Minibinder design against the signal recognition particle 19 kDa protein

The target was the signal recognition particle 19 kDa protein from Methanosphaera stadtmanae.

Target sequence: MKTIIWPTYINSEHSRGEGRKLSLEESVEEPKIREISQSLKKLKIQYVVEHNKSYPGSWWEKSGRVVVEQEDMTKLELLRAIAKNIKNSRNN

Starting binder sequence: SRVTRRYLRQLAKDIRTLISKVEKSKSKAEAEKWRAKFLDFLQNQDYETPANRAYAEEAIRILRANEGKSKEELKAALRAYAEKVENA

Predicted starting complex, target first:
């Protein structure tokens, strides 16, 4: 199952109207594509980075996105795991 | 279909945002930068259905046809298409 992960989904600097899917407490300040991909690598999840993609409501900003194929987690569970790993990585 | 209606609502909103940025531009060069950014965005999107792609390709054709034209010409073409998309 193909799951698309936009940085805005877990970005504490964005409103839910701007695409955030996690609570502010669960989210990460200005997450980078590399941080997301490194988290997926730690989770042993296959991914592809698409650097030239933009989130529709923010088409003037080229944030990139990550395409994931896995079926063990829901999208929300996956986003939470990614954000947690990024926080852990930033603190160590 | 529901997928296409959702896409069309988003496409229309994005076109209207471009119109606003072009209107607020202080020069033709600034307006051209916004036109080019939106063109690049549409060219790098995934389209869930052939219908979604067709609507985006029409937007792409309009953007290309208006390269180098006045702000007023670009806005008029974009408004016409946004209305078509909104009423589809």
């Amino acid at each position: 199952m193909k799951t698309i992960i936009w940085p805005t989904y877990i970005n504490s600097e964005h409103s839910r109207g701007e695409g955030r899917k996690l609570s502010l407490e669960e989210s990460v300040e200005e997450p980078k594509i590399r941080e997301i991909s490194q988290s997926l690598k730690k989770l042993k999840i296959q991914y592809v980075v698409e650097h030239n993609k933009s989130y529709p409501g923010s088409w003037w900003e080229k944030s990139g996105r990550v395409v994931v194929e896995q079926e063990d987690m829901t999208k929300l569970e996956l986003l939470r795991a990614i954000a947690k790993n990024i926080k852990n990585s930033r603190n160590n | 279909s529901r997928v296409t209606r959702r896409y069309l609502r988003q496409l229309a909103k994005d076109i209207r945002t471009l119109i606003s940025k072009v209107e607020k531009s202080k020069s033709k060069a600034e307006a051209e930068k916004w036109r080019a950014k939106f063109l690049d965005f549409l060219q790098n999107q995934d389209y869930e259905t052939p219908a979604n792609r067709a609507y985006a390709e029409e937007a792409i054709r309009i953007l290309r046809a208006n390269e180098g034209k006045s702000k007023e010409e670009l806005k008029a073409a974009l408004r016409a298409y946004a209305e078509k998309v909104e009423n589809a």

All structures and effects on binding described here were computed by a prediction model, and none was measured in a laboratory.

The first candidate swapped binder Asp14 to Tyr, Lys37 to Tyr and Asp46 to Val, and came out far behind the starting design in the prediction. Asp14 on helix 1 and Lys37 on helix 2 had rested against target Trp59, while Asp46, in a loop, had formed a salt bridge with target Arg65. The candidate could not be placed reliably on the target, perhaps because of crowding around Trp59 or the missing charge. The starting design remained the parent, the best design so far and the basis for further swaps.

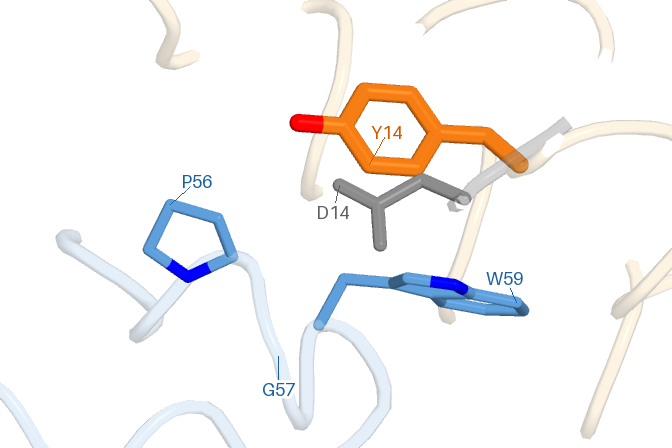
Binder Asp14 to Tyr, with the old side chain in gray, the new one in orange and target Pro56, Gly57 and Trp59 in blue. Only one of the repeated predictions is pictured each time, with dashes for its possible hydrogen bonds; only those that persist from model to model count as bonds in the text.

Swapping Trp34 to Gln, Phe38 to Ile and Gln45 to Tyr was predicted to be deleterious. On helix 2, Trp34 had packed against target Trp59 and Trp60, which Gln34 only grazed, although Ile38 still reached Trp59. In the loop, Tyr45 lay against target Pro56 in place of a hydrogen bond to the target's Ser54 backbone. Reduced aromatic packing was a plausible cause, but no swap was isolated.

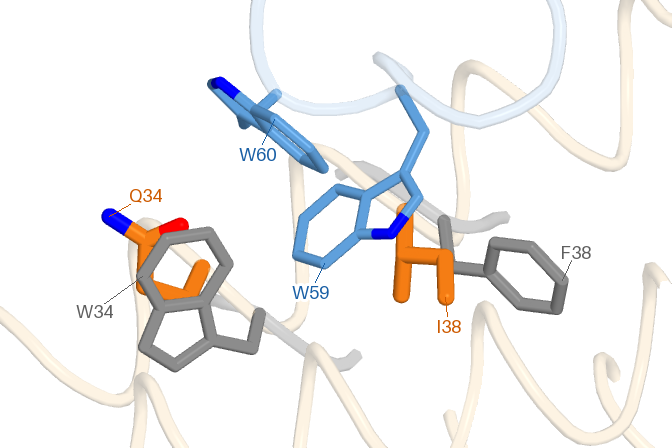
Binder Trp34 to Gln and Phe38 to Ile beside target Trp59 and Trp60.

Three swaps on helix 2, Lys37 to Tyr, Phe38 to Val and Asp40 to Gln, put the next candidate far behind in the prediction. In the parent, Lys37 and Phe38 touched target Trp59, and Asp40 paired with target Lys62. No trustworthy bound arrangement emerged, so altered packing could not be told apart from loss of the charge.

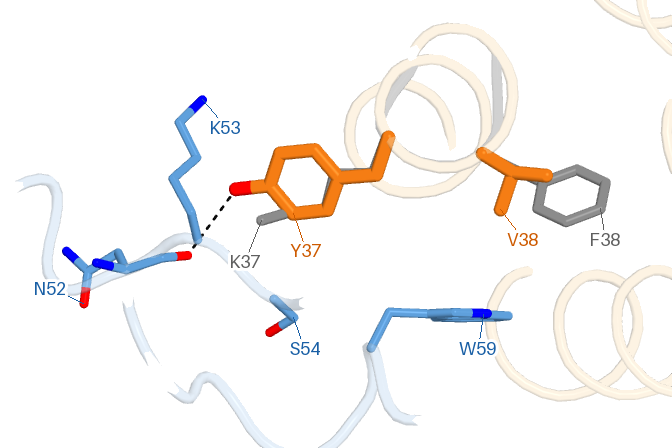
Binder Lys37 to Tyr and Phe38 to Val with target Asn52, Lys53, Ser54 and Trp59, the old binder overlaid on the new pose.

The combination of Gln10 to Met, Phe41 to Trp and Asp46 to Glu was predicted to be strongly deleterious. Gln10 on helix 1 had contacted target Pro56, and Phe41 on helix 2 had spanned target Ser54, Pro56 and Trp59. The larger ring may have fitted poorly, or the longer acid may have missed target Arg65, but the modelled complex was too uncertain to tell.

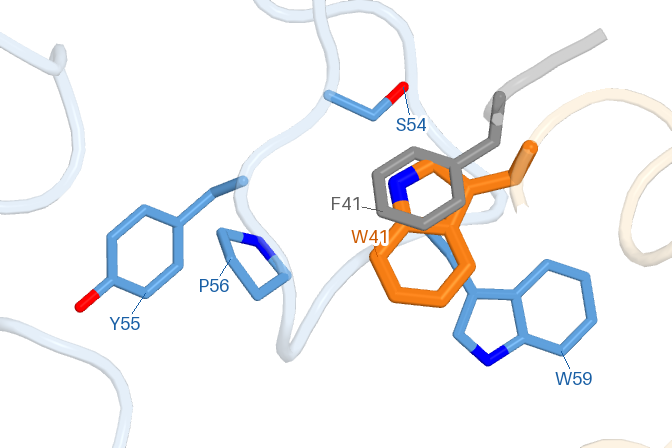
Binder Phe41 to Trp with target Ser54, Tyr55, Pro56 and Trp59.

With Gln10 to Gly, Lys21 to Ile and Phe38 to Val, the binder fell far behind its parent in the prediction. Lys21 on helix 1 had lain against target Trp59 and Trp60, where a long, positively charged side chain can suit aromatic rings. Glycine also tends to weaken helices. Either could have mattered, though there was no dependable pose to inspect.

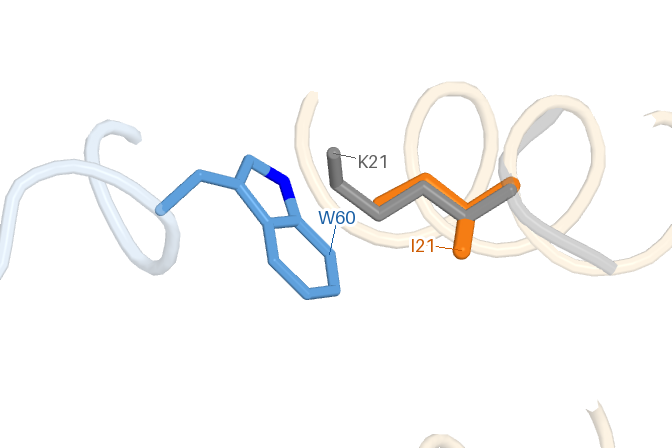
Binder Lys21 to Ile with target Trp60, the old binder overlaid on the new pose.

Pairing Gln10 to Met with Phe38 to Thr was predicted to be strongly deleterious. The original residues had touched target Pro56 and Trp59, respectively, and the new contacts could not be established. Threonine is small, polar and branched near the backbone, so it was probably a poor substitute for a phenyl ring in a helix, but Met10 may have contributed.

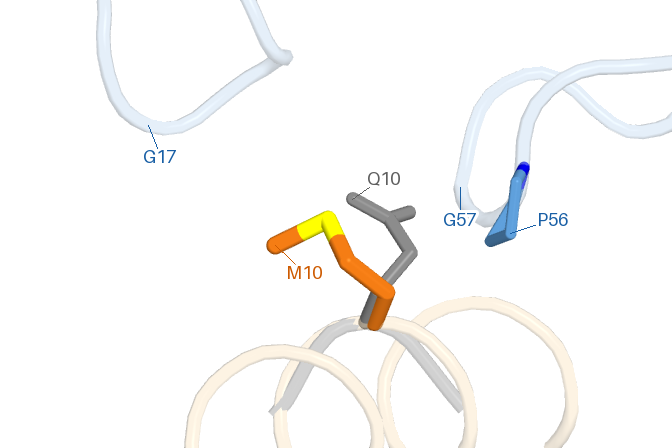
Binder Gln10 to Met with target Gly17, Pro56 and Gly57, the old binder overlaid on the new pose.

The single swap Asn44 to Thr, at the end of helix 2, was predicted to be beneficial, and this candidate became the parent. Thr44 kept the backbone hydrogen bond with target Lys53 and gave up the packing against target Asn52. These contacts did not explain the gain.

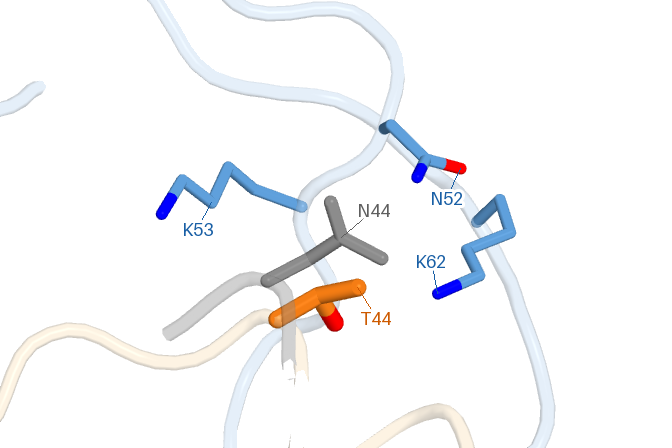
Binder Asn44 to Thr near target Asn52, Lys53 and Lys62.

The next candidate combined Ala31 to Arg with the reversal of Thr44 to Asn, and came out slightly behind in the prediction. Position 31 on helix 2 had no lasting target contact with either side chain. Asn44 recovered its packing against target Asn52, and binder Asp14 gained a backbone hydrogen bond with target Trp59. The small loss was consistent with threonine being preferred in this background, and the parent kept Thr44.

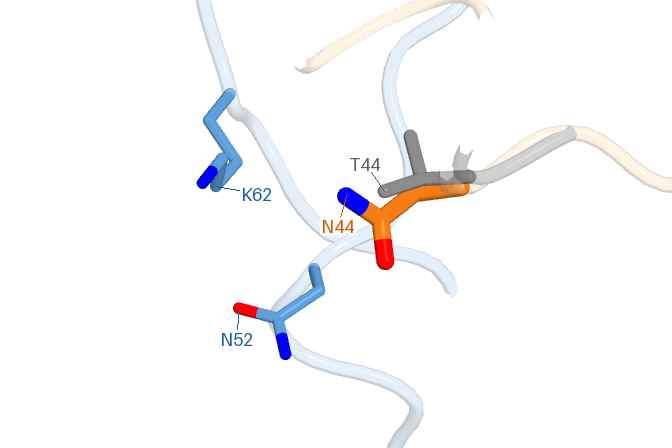
Binder Thr44 to Asn near target Asn52 and Lys62.

Gln10 to Leu, Trp34 to Val and Phe41 to His were together predicted to be deleterious. Leu10 reached target Gly57 as well as Pro56, but Val34 lost target Trp60 and His41 lost Pro56. The salt bridges from binder Asp40 to target Lys62 and from binder Asp46 to target Lys53 also disappeared. Binder Arg6 gained a hydrogen bond to target Tyr55 but approached the like charge of target Lys21. The new contacts apparently did not offset the losses.

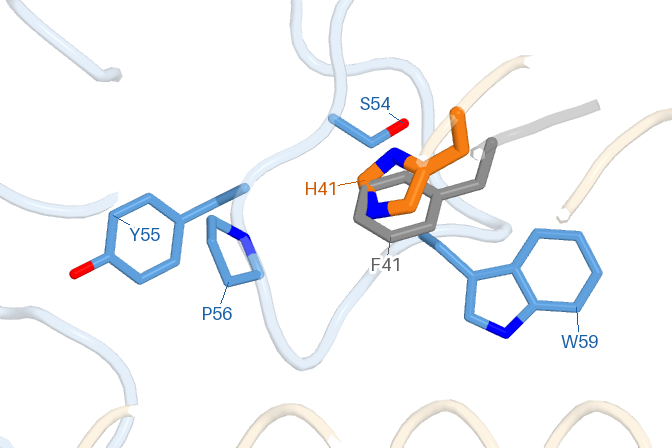
Binder Phe41 to His with target Ser54, Tyr55, Pro56 and Trp59.

On its own, Asp40 to Tyr came out behind in the prediction. The salt bridge with target Lys62 gave way to a ring that only brushed that lysine and target Asn52, and binder Lys37 lost its packing against target Trp59. This suggested that a negative charge was more useful here than added bulk.

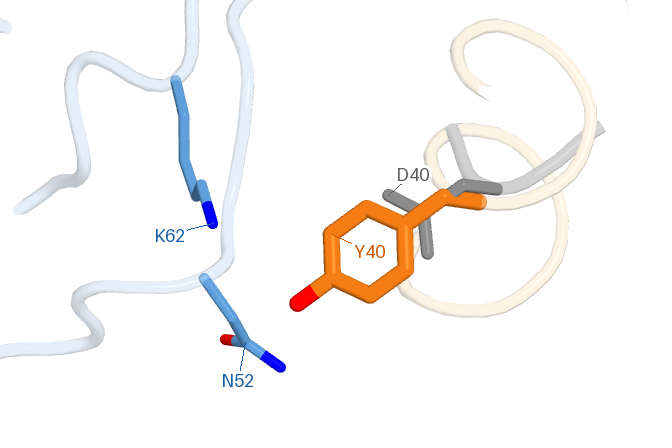
Binder Asp40 to Tyr beside target Asn52 and Lys62.

A candidate carrying Ala31 to Arg and Lys37 to Ile was predicted to be neutral and was not carried forward. Arg31 again made no consistent contact, while Ile37 leaned on target Trp59 as the lysine had. A hydrocarbon surface therefore seemed sufficient at position 37, without the positive charge.

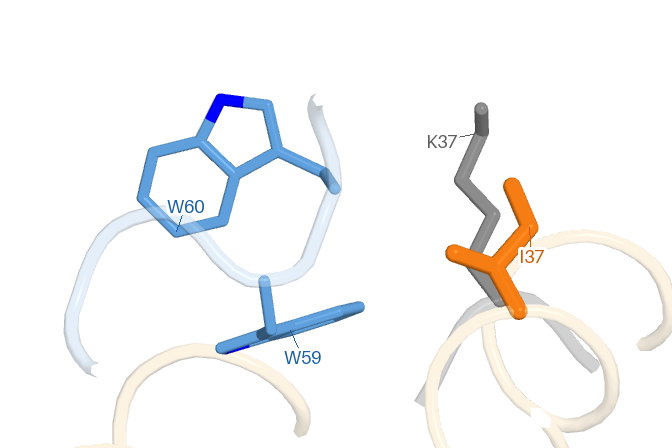
Binder Lys37 to Ile beside target Trp59 and Trp60.

Swapping Phe41 to Asp left the candidate about level in the prediction, and the parent was kept. Asp41 retained contact with target Trp59 but lost target Ser54 and Pro56, while binder Lys37 picked up target Trp60. That gain may have compensated, but the phenyl ring appeared less essential than its broad contact had suggested.

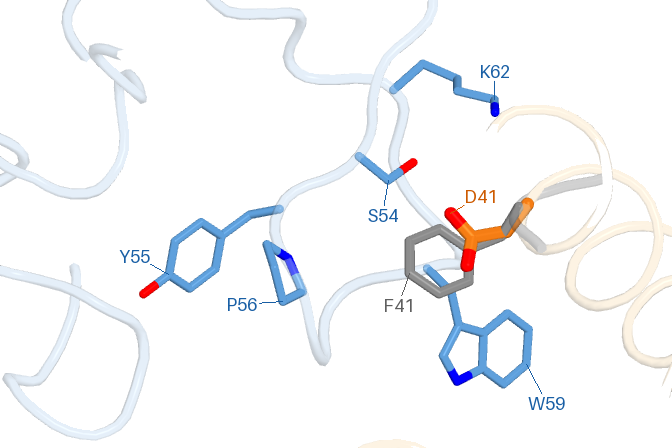
Binder Phe41 to Asp with target Ser54, Tyr55, Pro56, Trp59 and Lys62.

Two loop swaps, Lys26 to Glu and Ser27 to Asn, together with Asn66 to Ser on helix 3, were predicted to be neutral. None of these positions engaged the target steadily before or after, which probably explained the result. The swaps were not retained.

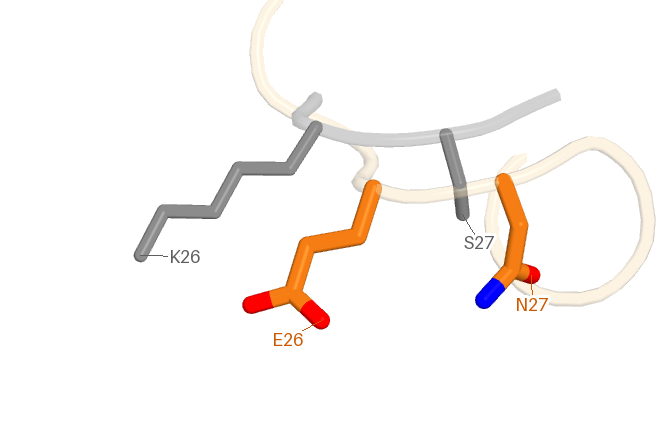
Binder Lys26 to Glu and Ser27 to Asn, with no target residue close enough to be drawn.

The candidate with Leu18 to Asn on helix 1 and Phe38 to Val on helix 2 came out behind in the prediction. Both positions still touched target Trp59, and binder Asp14 and Lys37 even added contacts with target Trp59 and Trp60, respectively. A polar amide and a short valine probably covered the indole ring less well than leucine and phenylalanine, although their separate effects were unknown.

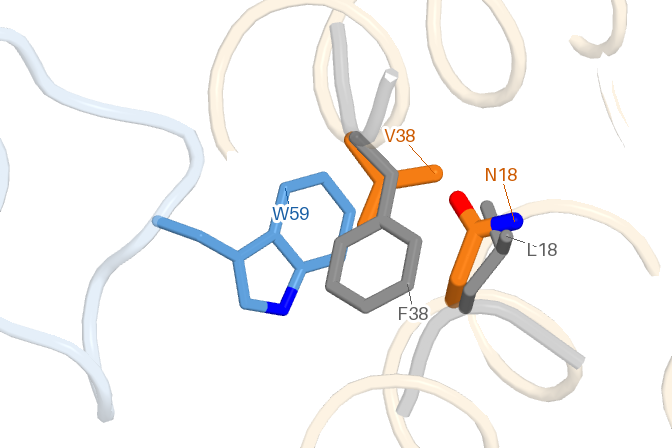
Binder Leu18 to Asn and Phe38 to Val around target Trp59.

Trp34 to Leu with Lys37 to Ile was predicted to be deleterious. Leu34 lost target Trp60 and scarcely reached target Trp59, whereas Ile37 held its contact with Trp59. Binder Thr44 gained a hydrogen bond to the backbone of target Asn52. Because Ile37 had already appeared in a neutral candidate, removal of the binder's large tryptophan ring was the likelier cause.

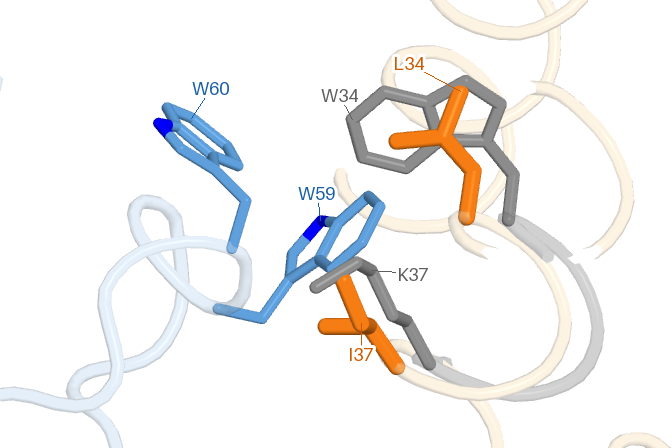
Binder Lys37 to Ile and Trp34 to Leu beside target Trp59 and Trp60.

Two conservative swaps on helix 1, Asp14 to Asn and Thr17 to Ser, came out ahead in the prediction and joined Thr44 in the new parent. Asn14 stayed against target Trp59 and added a hydrogen bond to the backbone of target Pro56. Ser17 only skimmed target Trp59 and Trp60, where threonine had packed, and binder Lys37 loosened from Trp59. Unlike a charged aspartate, asparagine can donate a hydrogen bond to a backbone carbonyl, which offered a plausible explanation, but neither swap was tested alone.

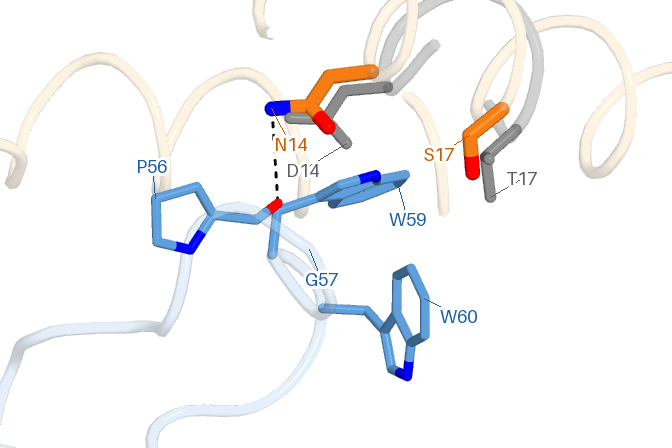
Binder Asp14 to Asn and Thr17 to Ser with target Pro56, Gly57, Trp59 and Trp60.

Thr44 to His was predicted to be neutral, leaving the parent unchanged. In this parent, Thr44 formed a hydrogen bond to target Lys62 besides its backbone bond with target Lys53. His44 preserved the backbone bond and traded the Lys62 contact for packing against target Asn52, apparently an even exchange.

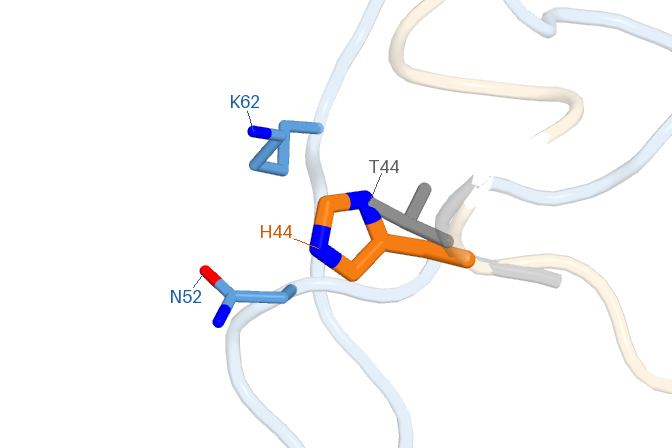
Binder Thr44 to His near target Asn52 and Lys62.

Combining Lys37 to Ile, Thr44 to Asn and Gln45 to Ser brought the candidate slightly ahead in the prediction, and it replaced the parent. Ile37 settled against target Trp59 and Trp60, which the lysine had only grazed. Asn44 exchanged the bond to target Lys62 for packing against target Asn52, and position 45 remained marginal. Better coverage of the tryptophans may have helped, but Ile37 had shown no clear benefit earlier and was not isolated here.

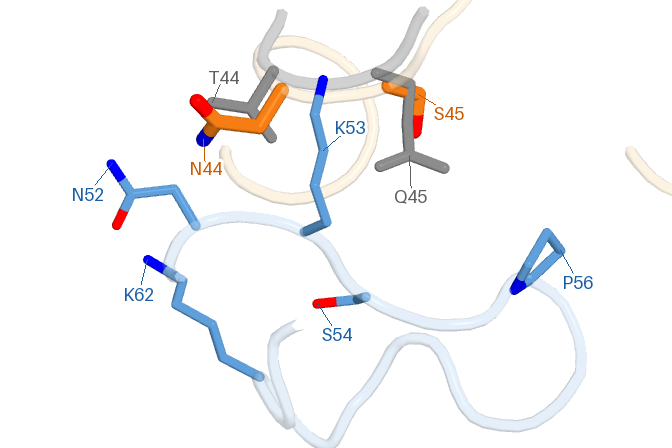
Binder Thr44 to Asn and Gln45 to Ser with target Asn52, Lys53, Ser54, Pro56 and Lys62.

That candidate was the best overall and came out far ahead of the starting design in the prediction, with moderate confidence in its modelled interface. It carried Asp14 to Asn, Thr17 to Ser, Lys37 to Ile and Gln45 to Ser, while position 44 had returned to asparagine.

Final binder sequence: SRVTRRYLRQLAKNIRSLISKVEKSKSKAEAEKWRAIFLDFLQNSDYETPANRAYAEEAIRILRANEGKSKEELKAALRAYAEKVENA

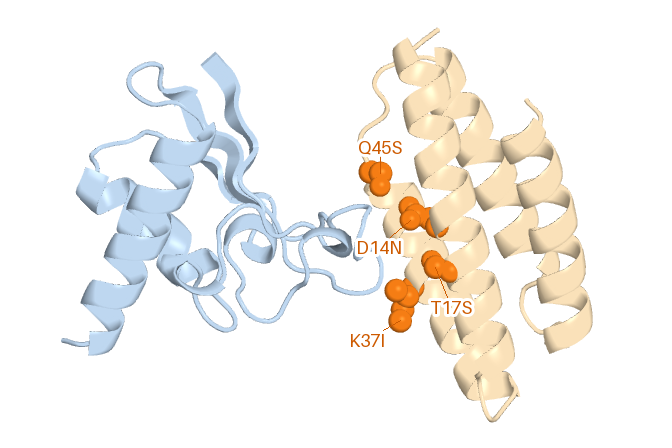
The whole final complex, with the target in pale blue, the binder in pale orange and the side chains that differ from the start as orange spheres.

The predictions favored a binder that enclosed target Trp59 and Trp60 with side chains from two helices. Binder Leu18, Trp34 and Phe38 supplied large nonpolar surfaces against Trp59, while Lys21 and Ile37 reached both rings. Beside this core, small neutral polar residues were favored as a pair: in the final model, Asn14 hydrogen bonded to the backbone of target Pro56, and Ser17 to target Trp59. Binder Gln10 and Phe41 covered Pro56, although position 41 tolerated aspartate.

Around the edge, the predictions favored an acid at binder position 40 opposite target Lys62. Binder Asp46 paired with target Lys53 and Arg65, but its value was never tested separately. Position 44 kept its backbone bond with target Lys53 as asparagine, threonine or histidine. The predictions argued against replacing Asp40 with tyrosine and against shrinking Trp34 or Phe38, since every candidate that did so fell behind, though the latter two were always changed alongside other residues. Tyrosine at position 37 and replacements of Gln10 also appeared only in combinations predicted to be deleterious.